# Reading side-chain swaps in a phosphohydrolase minibinder

The target, a phosphohydrolase from Alphaproteobacteria: MSSPSDGTAASDTATRRQPVPGAGMVVFRGDEVLLIKRGKPPYEGQWSLPGGKIEYGETAAEAALRELAEETGTTARIVGLIDVIDSIGLRETGQPGDWHYLLVDFAGVWTGGEPVPADDVTEAAFLPYDEAIARTQWDRTRDVIGRARKIVAALSAPQSVP

The starting binder, 82 residues long: GLNVLPVEEIKKLIEKVMFQEAQENFKTGIISIDKMANRIMEEIKPDLTEEEREEYFDELLELIDKFAPEPAAHAFGLGSSN

Co-folded model of the target and the binder:
């Protein structure tokens, strides 16, 4: 029996556009924030957070920690979810273009390793909070860093509760 | 194609206008491809007829869609597995 390749599901899957998921992390060491400097386009030379695409079969948290280690050689403990960030290109007609991304950002506390830039990262450093904010150019990244600071600050709050 | 600019210059303009749009719309993450094309037209100010400008605008929509950088610089483009 010659099997005609009319497996519609497989063909549709091969040609169907899908959102591209990523994960990133704001890592604190005391009052310092870990940033990386991008070594290739897009936005080569900009300071940003460590992160990258989520690979098939891993959780978002696993991806964030893997990328952290690959790009900086550091480890961290995740202490909270900051946000899920969308980036979607739309035409004036309301039709989506060819790009749709989402990013899951976590807040973490450093547990080990001194930053050594690797992969496509050219610099990696823990910076005082205000310097980290000043070095980033994206309002969204600054917002995420600020929200992460609040999450981490809550970990050391006094024992009294409302 | 109207060959208004080399592809590498178009890619740089797309990166620039993407940054501008993403900054203005970071709360929703919804970025207008048409507004990006308009920004590029305003930067280039090409010496084209109205018919040629409409054709080039449509071409820019396709180029933006093809070359728009990955979103939010802090997470993507590093360690590409594709």
């Amino acid at each position: 029996m010659s099997s005609p390749s009319d497996g519609t599901a497989a063909s549709d899957t091969a040609t169907r556009r899908q959102p591209v998921p990523g994960a990133g992390m704001v890592v604190f060491r005391g009052d310092e924030v870990l940033l990386i400097k991008r070594g290739k386009p897009p936005y080569e030379g900009q300071w940003s957070l460590p992160g990258g695409k989520i690979e098939y079969g891993e959780t978002a948290a696993e991806a964030a920690l893997r990328e952290l280690a690959e790009e900086t050689g550091t480890t961290a403990r995740i202490v909270g979810l900051i946000d899920v960030i969308d980036s979607i290109g739309l035409r004036e007609t309301g039709q989506p273009g060819d790009w749709h991304y989402l990013l899951v950002d976590f807040a973490g506390v450093w547990t080990g390793g001194e930053p050594v830039p690797a992969d496509d990262v050219t610099e990696a450093a823990f910076l005082p909070y205000d310097e980290a904010i000043a070095r980033t150019q994206w309002d969204r990244t600054r917002d995420v860093i600020g929200r992460a600071r609040k999450i981490v600050a809550a970990l050391s709050a006094p024992q009294s509760v409302p | 194609g109207l060959n208004v600019l080399p592809v590498e210059e178009i890619k740089k303009l797309i990166e620039k206008v993407m940054f501008q749009e993403a900054q203005e719309n970071f709360k929703t993450g919804i970025i207008s491809i048409d507004k990006m094309a308009n920004r590029i037209m305003e930067e280039i100010k090409p010496d084209l007829t109205e018919e040629e400008r409409e054709e080039y605008f449509d071409e820019l929509l396709e180029l933006i869609d093809k070359f728009a950088p990955e979103p939010a610089a802090h997470a993507f483009g590093l360690g590409s597995s594709n």

The site included the target's strand from Ile85 to Leu90, the following loop bearing Arg91 and Glu92, and the aromatics Tyr43, Trp99 and Trp138. The binder covered it with three helices, a short strand and a tail.

All structures and effects on binding here were computed, not measured. Each variant was made from the best design so far, the incumbent, and compared with it.

## D34I/E62W

The D34I/E62W variant was predicted to associate far less readily than the starting design. Binder Asp34 had hydrogen-bonded to the backbone of target Glu92, and Glu62 had formed a salt bridge with target Arg91. Neither hydrophobic side chain could reproduce those bonds, but no reliable pose emerged, and the blame could not be divided.

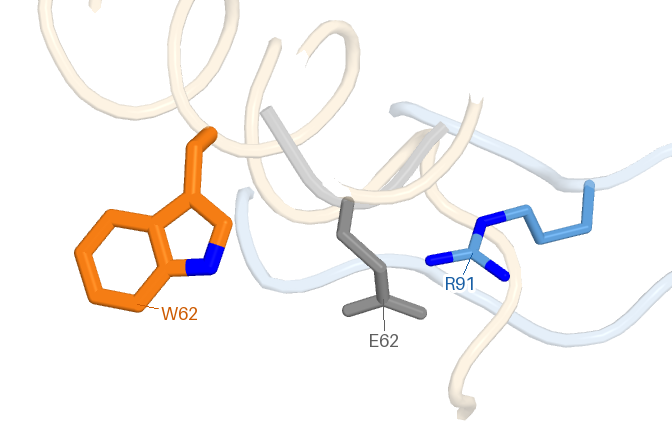
E62W near target Arg91, overlaid on the earlier pose, with the old side chain gray, the new one orange and target residues blue. Here and below, any dashes link polar atoms that lie close in one sampled model; the description keeps to bonds found in a majority of the models.

## I33D/A68Q

Introduced together, I33D/A68Q severely compromised the predicted affinity. Binder Ile33 had nestled against target Gly89, Leu90, Arg91 and Trp99, while Ala68 also touched Trp99. The variant could not be placed with confidence. Burying a carboxylate is costly, and glutamine might have crowded the tryptophan; either could have contributed.

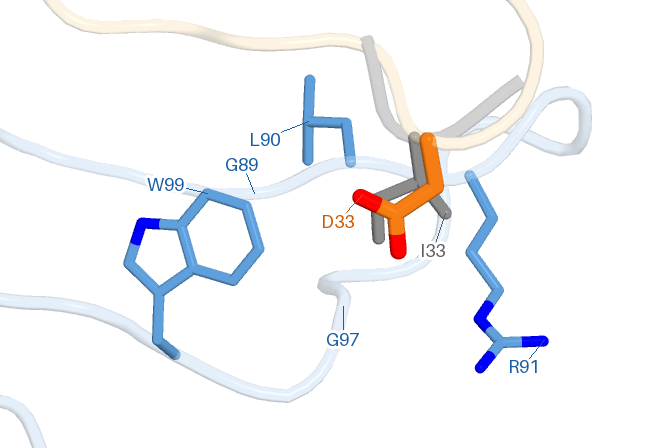
I33D with target Gly89, Leu90, Arg91 and Trp99.

## A73P/G79F

A73P/G79F appeared to be binding-neutral in the model. Binder Ala73 had touched target Tyr43 and Trp138 and hydrogen-bonded through its backbone to Arg38; proline gave these up for a backbone bond to target Ser48. Phe79, in the binder's tail, only grazed target Asp120, so its large ring found little use.

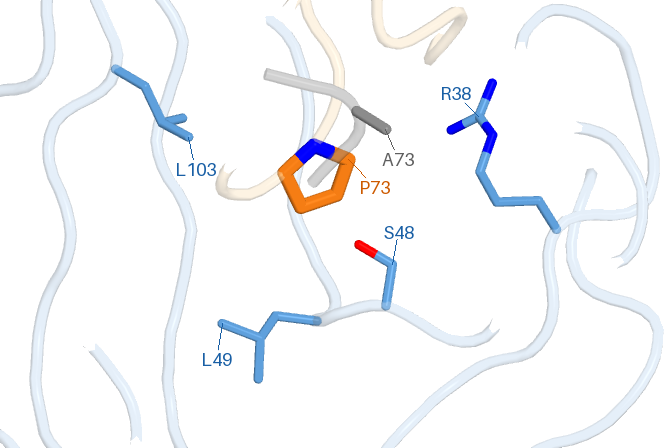
A73P with target Arg38, Ser48 and Leu49, the old binder overlaid on the new pose.

## E15K/A22D

E15K/A22D was predicted to disfavor complex formation. Binder Glu15 had rested against target Pro42 and Tyr43, hydrogen-bonding to the latter, whereas lysine kept only the Tyr43 packing. Asp22 stayed on target Trp138 and added a salt bridge to Arg140, which apparently did not compensate.

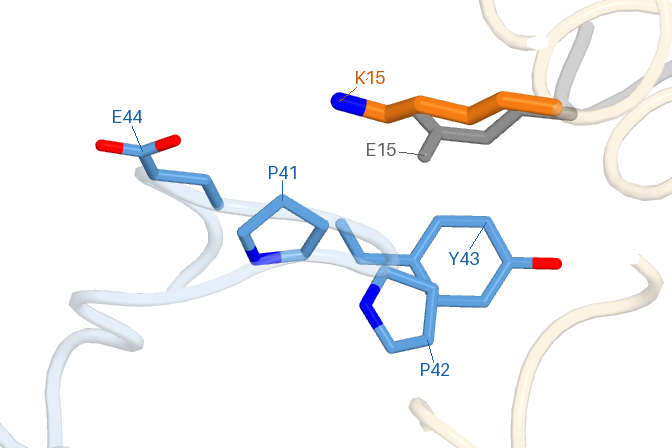
E15K with target Pro42, Tyr43 and Glu44.

## D34E

With D34E, predicted affinity was maintained. The longer acid still lay against target Arg91 and Glu92, bonded to the Glu92 backbone and sat near that residue's like charge. Binder Glu62 lost its salt bridge to Arg91, suggesting that this pairing was dispensable.

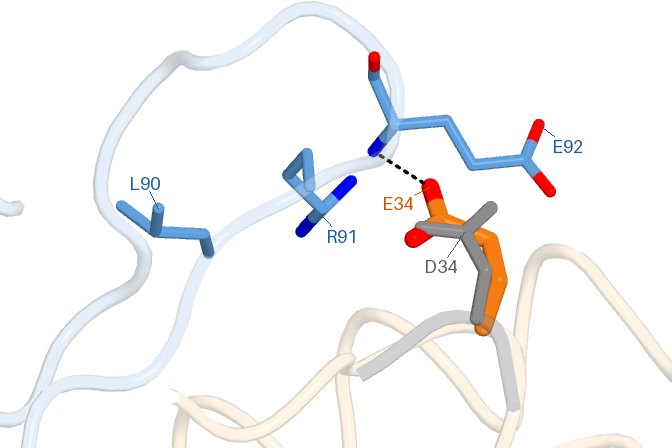
D34E with target Leu90, Arg91 and Glu92.

## I31R/D65N

With I31R/D65N installed, the design was expected to be an inferior binder. Binder Arg31 preserved the backbone pairing with target Ile88 and Leu90, still touched Trp99, and added a hydrogen bond to Ser87. Asn65 lost the bond to target Asp98's backbone. That loss, or replacing a strand-favoring isoleucine with a charged residue, might have been responsible.

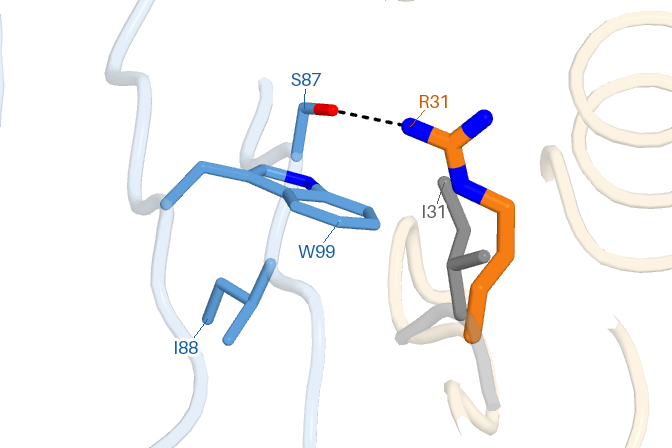
I31R with target Ser87, Ile88 and Trp99.

## E15K/A22K

The E15K/A22K variant was predicted to associate less readily than the incumbent. Binder Lys22 reached target Ser87 while staying on Trp138, and the pose shifted. Lys15 again lacked the hydrogen bonds to target Tyr43. Opposite charges at position 22 had now given the same outcome, casting suspicion on the shared E15K, although losing the small alanine could also have mattered.

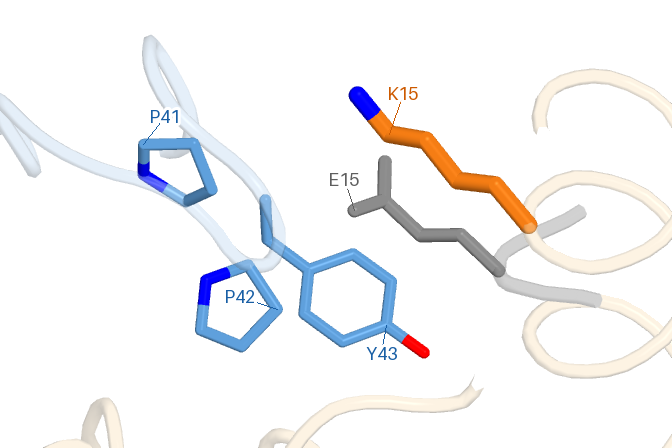
E15K with target Pro41, Pro42 and Tyr43.

## F19L/D34N

F19L/D34N lowered the computed affinity. Binder Phe19 had spanned target Tyr43, Gln137 and Trp138, but leucine reached only Trp138. Asn34 removed the like-charge pairing with target Glu92 and hydrogen-bonded to it, while losing contact with Arg91. The missing aromatic ring was a plausible cause, though it was not tested alone.

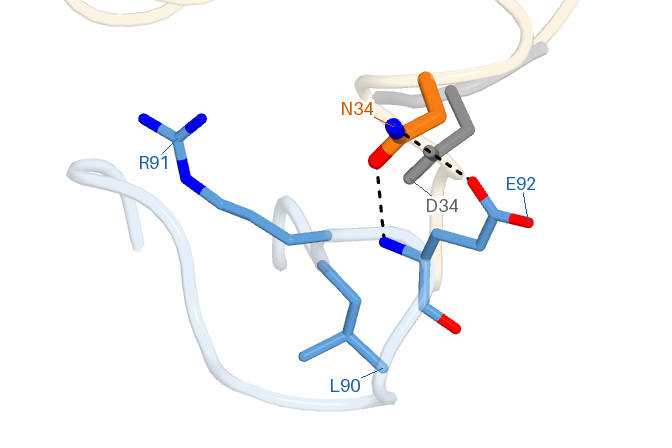
D34N with target Leu90, Arg91 and Glu92.

## I33G

Taken on its own, I33G appeared to disfavor binding in the model. Glycine kept the backbone hydrogen bond to target Leu90 but lost all the packing against Gly89, Leu90, Arg91 and Trp99. This single swap showed that isoleucine mattered here, probably by filling a hydrophobic niche and steadying the binder's second helix.

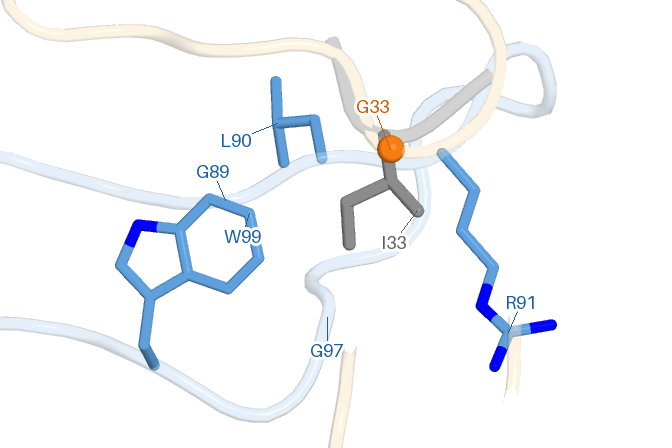
I33G with target Gly89, Leu90, Arg91 and Trp99.

## G29A/I33A

G29A/I33A was predicted to strongly disfavor complex formation. Like glycine, binder Ala33 retained only the backbone bond to target Leu90. Ala29 kept its backbone pairing with target Ile88 and newly touched Asp86. Since the drop exceeded that for I33G, the added methyl at position 29 may have strained the loop entering the binder's strand.

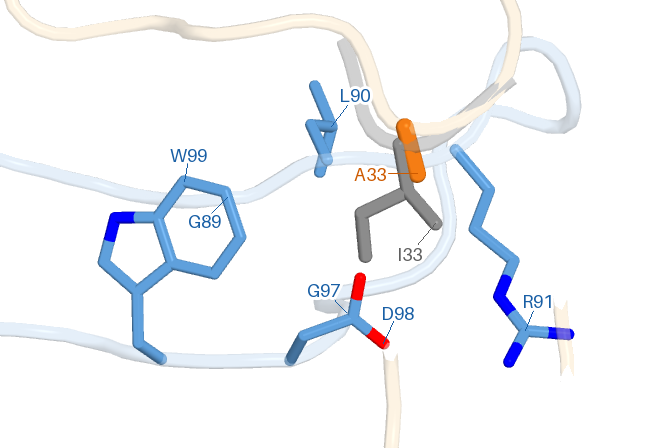
I33A with target Gly89, Leu90, Arg91 and Trp99.

## A22G/E70D

After A22G/E70D, predicted affinity held steady. Binder Gly22 scarcely reached target Trp138, suggesting that alanine's contact there contributed little. Asp70, though shorter than glutamate, preserved both the salt bridge to target Lys53 and the packing against Tyr101.

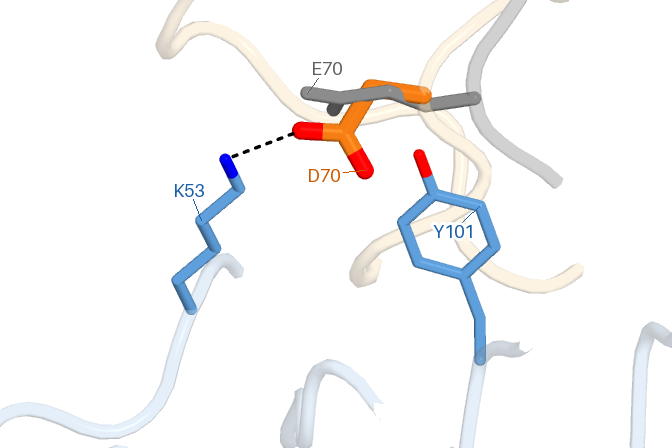
E70D with target Lys53 and Tyr101.

## L78H

With L78H installed, the design was expected to be an equivalent binder. Leu78, in the binder's tail, had leaned on target Glu71; histidine only brushed Gly51, Glu71 and Asp120. Leucine's packing in these acidic surroundings seemed to count for little.

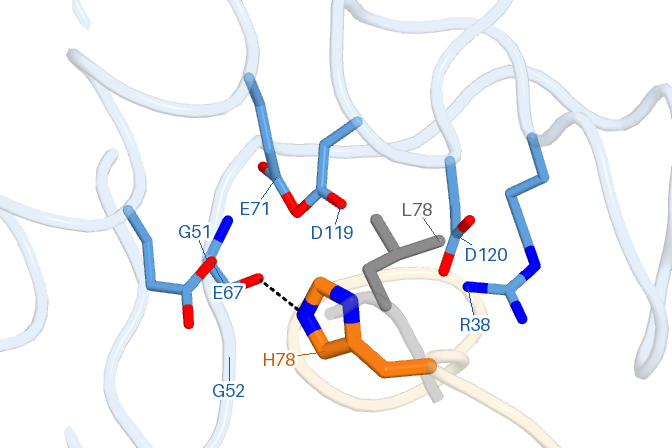
L78H with target Gly51, Glu71 and Asp120.

## I30L/D65L

The I30L/D65L variant was predicted to associate about as readily as the incumbent. Binder Leu30 covered target Ile88 and Leu90 as isoleucine had. Leu65 gave up the hydrogen bond to target Asp98, but also relieved the closeness of like charges. That bond therefore looked expendable, making I31R the likelier culprit in I31R/D65N.

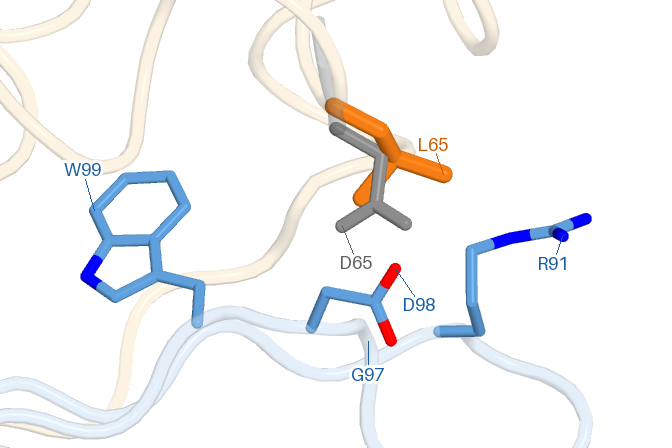
D65L with target Arg91, Gly97, Asp98 and Trp99.

## E62T/A73G

E62T/A73G improved the predicted affinity, and this variant became the incumbent. Binder Thr62 made no lasting target contact, giving up the Arg91 salt bridge. Gly73 lost alanine's hold on target Arg38, Tyr43 and Trp138, while binder Glu70 gained packing against target Pro42. The contacts did not explain the gain. Glycine may have let the helix end settle differently, but neither swap was isolated.

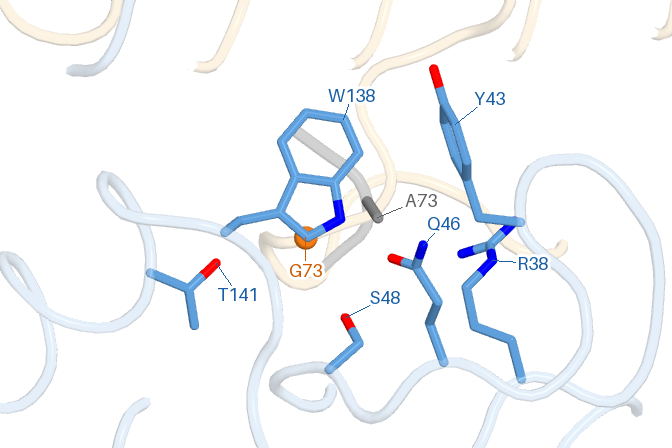
A73G with target Arg38, Tyr43, Ser48 and Trp138.

## S32N

Added to the new incumbent, S32N appeared neutral for predicted binding. Binder Ser32 had only skimmed target Leu90, and asparagine skimmed Leu90 and Glu92. Although it lay between the closely engaged Ile31 and Ile33, this side chain seemed peripheral.

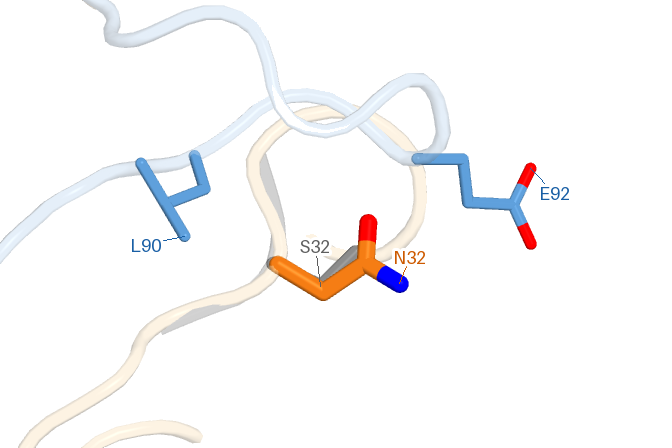
S32N with target Leu90 and Glu92.

## M36V/L61Y

M36V/L61Y was predicted to disfavor complex formation. Binder Met36 had reached target Trp99, which the shorter valine no longer did. Tyr61 lay against target Arg91 as leucine had, while binder Asp65 traded its bond to target Asp98 for a salt bridge with Arg17. Lost packing or the bulkier ring could have accounted for the decline.

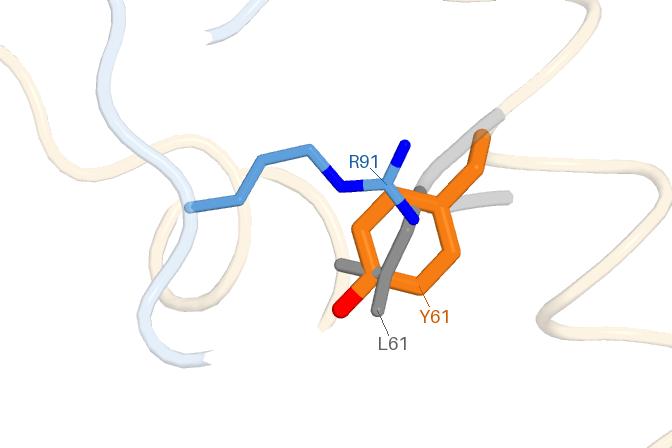
L61Y with target Arg91.

## P71F

With P71F, predicted affinity improved, and the variant became the incumbent. Binder Pro71 had touched target Ser87 and Tyr101; in a shifted pose, phenylalanine lay against Pro42 and Tyr43 instead. Binder Pro69 left that pair for target Asp98 and Trp99 and gained a backbone bond to Tyr101, while Met36 lost Trp99. Aromatic rings pack well against proline and tyrosine, so the gain plausibly reflected both the new ring and the rearrangement around it.

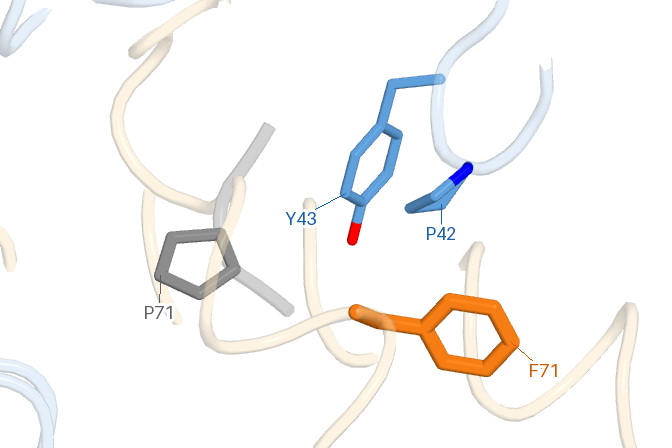
P71F with target Pro42 and Tyr43, the old binder overlaid on the new pose.

## V4I/F26Y

With V4I/F26Y installed, the design was expected to be an equivalent binder. Binder position 4 had no persistent target contact either way. Tyr26 lay against target Asp139, Arg140 and Asp143 just as phenylalanine had, so the added hydroxyl seemed to be tolerated without benefit.

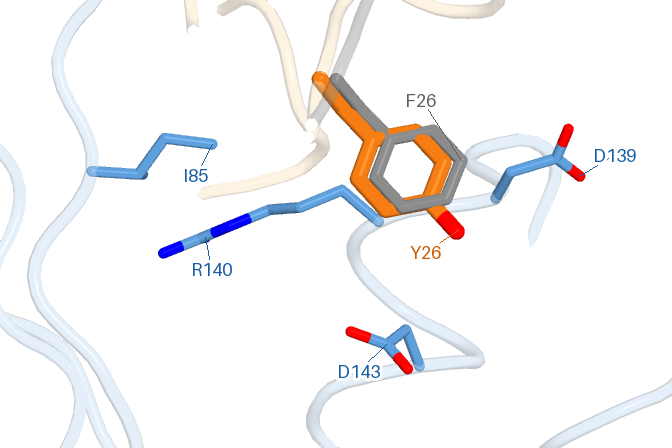
F26Y with target Asp139, Arg140 and Asp143.

## The resulting design

The best design carried E62T/P71F/A73G. It had a confidently modelled interface and was predicted to bind far better than the start.

Its sequence: GLNVLPVEEIKKLIEKVMFQEAQENFKTGIISIDKMANRIMEEIKPDLTEEEREEYFDELLTLIDKFAPEFAGHAFGLGSSN

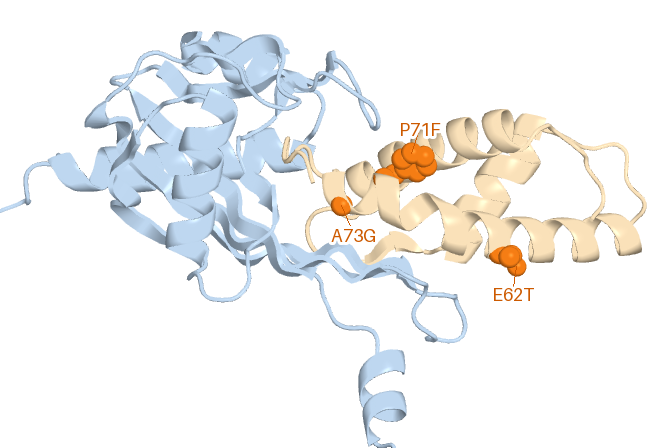
The whole final complex, with the target pale blue, the binder pale orange and side chains differing from the start as orange spheres.

## What this target wants

The predictions favored a binder whose backbone paired with target Ile88 and Leu90, with hydrophobic side chains gathered around target Trp99. Binder Ile33 had the clearest support, since every variant that replaced it fared worse. Paired swaps argued more tentatively for keeping Gly29 small and Ile31 uncharged.

Around target Pro42, Tyr43 and Trp138, the predictions favored aromatic packing from binder Phe71 and probably Phe19, together with the hydrogen bonds of Glu15. Thr62 and Gly73 were favored as a pair. Binder positions 26, 30, 32, 34 and 70 accepted conservative swaps, while 65, 78 and 79 tolerated larger changes.

The swaps to avoid were those that shrank or charged binder Ile33 and, less certainly, those that reversed the charge at position 15 or removed the ring at 19. Salt bridges were a poor guide, because variants that gained one could fare worse and one that gave up Glu62's fared better.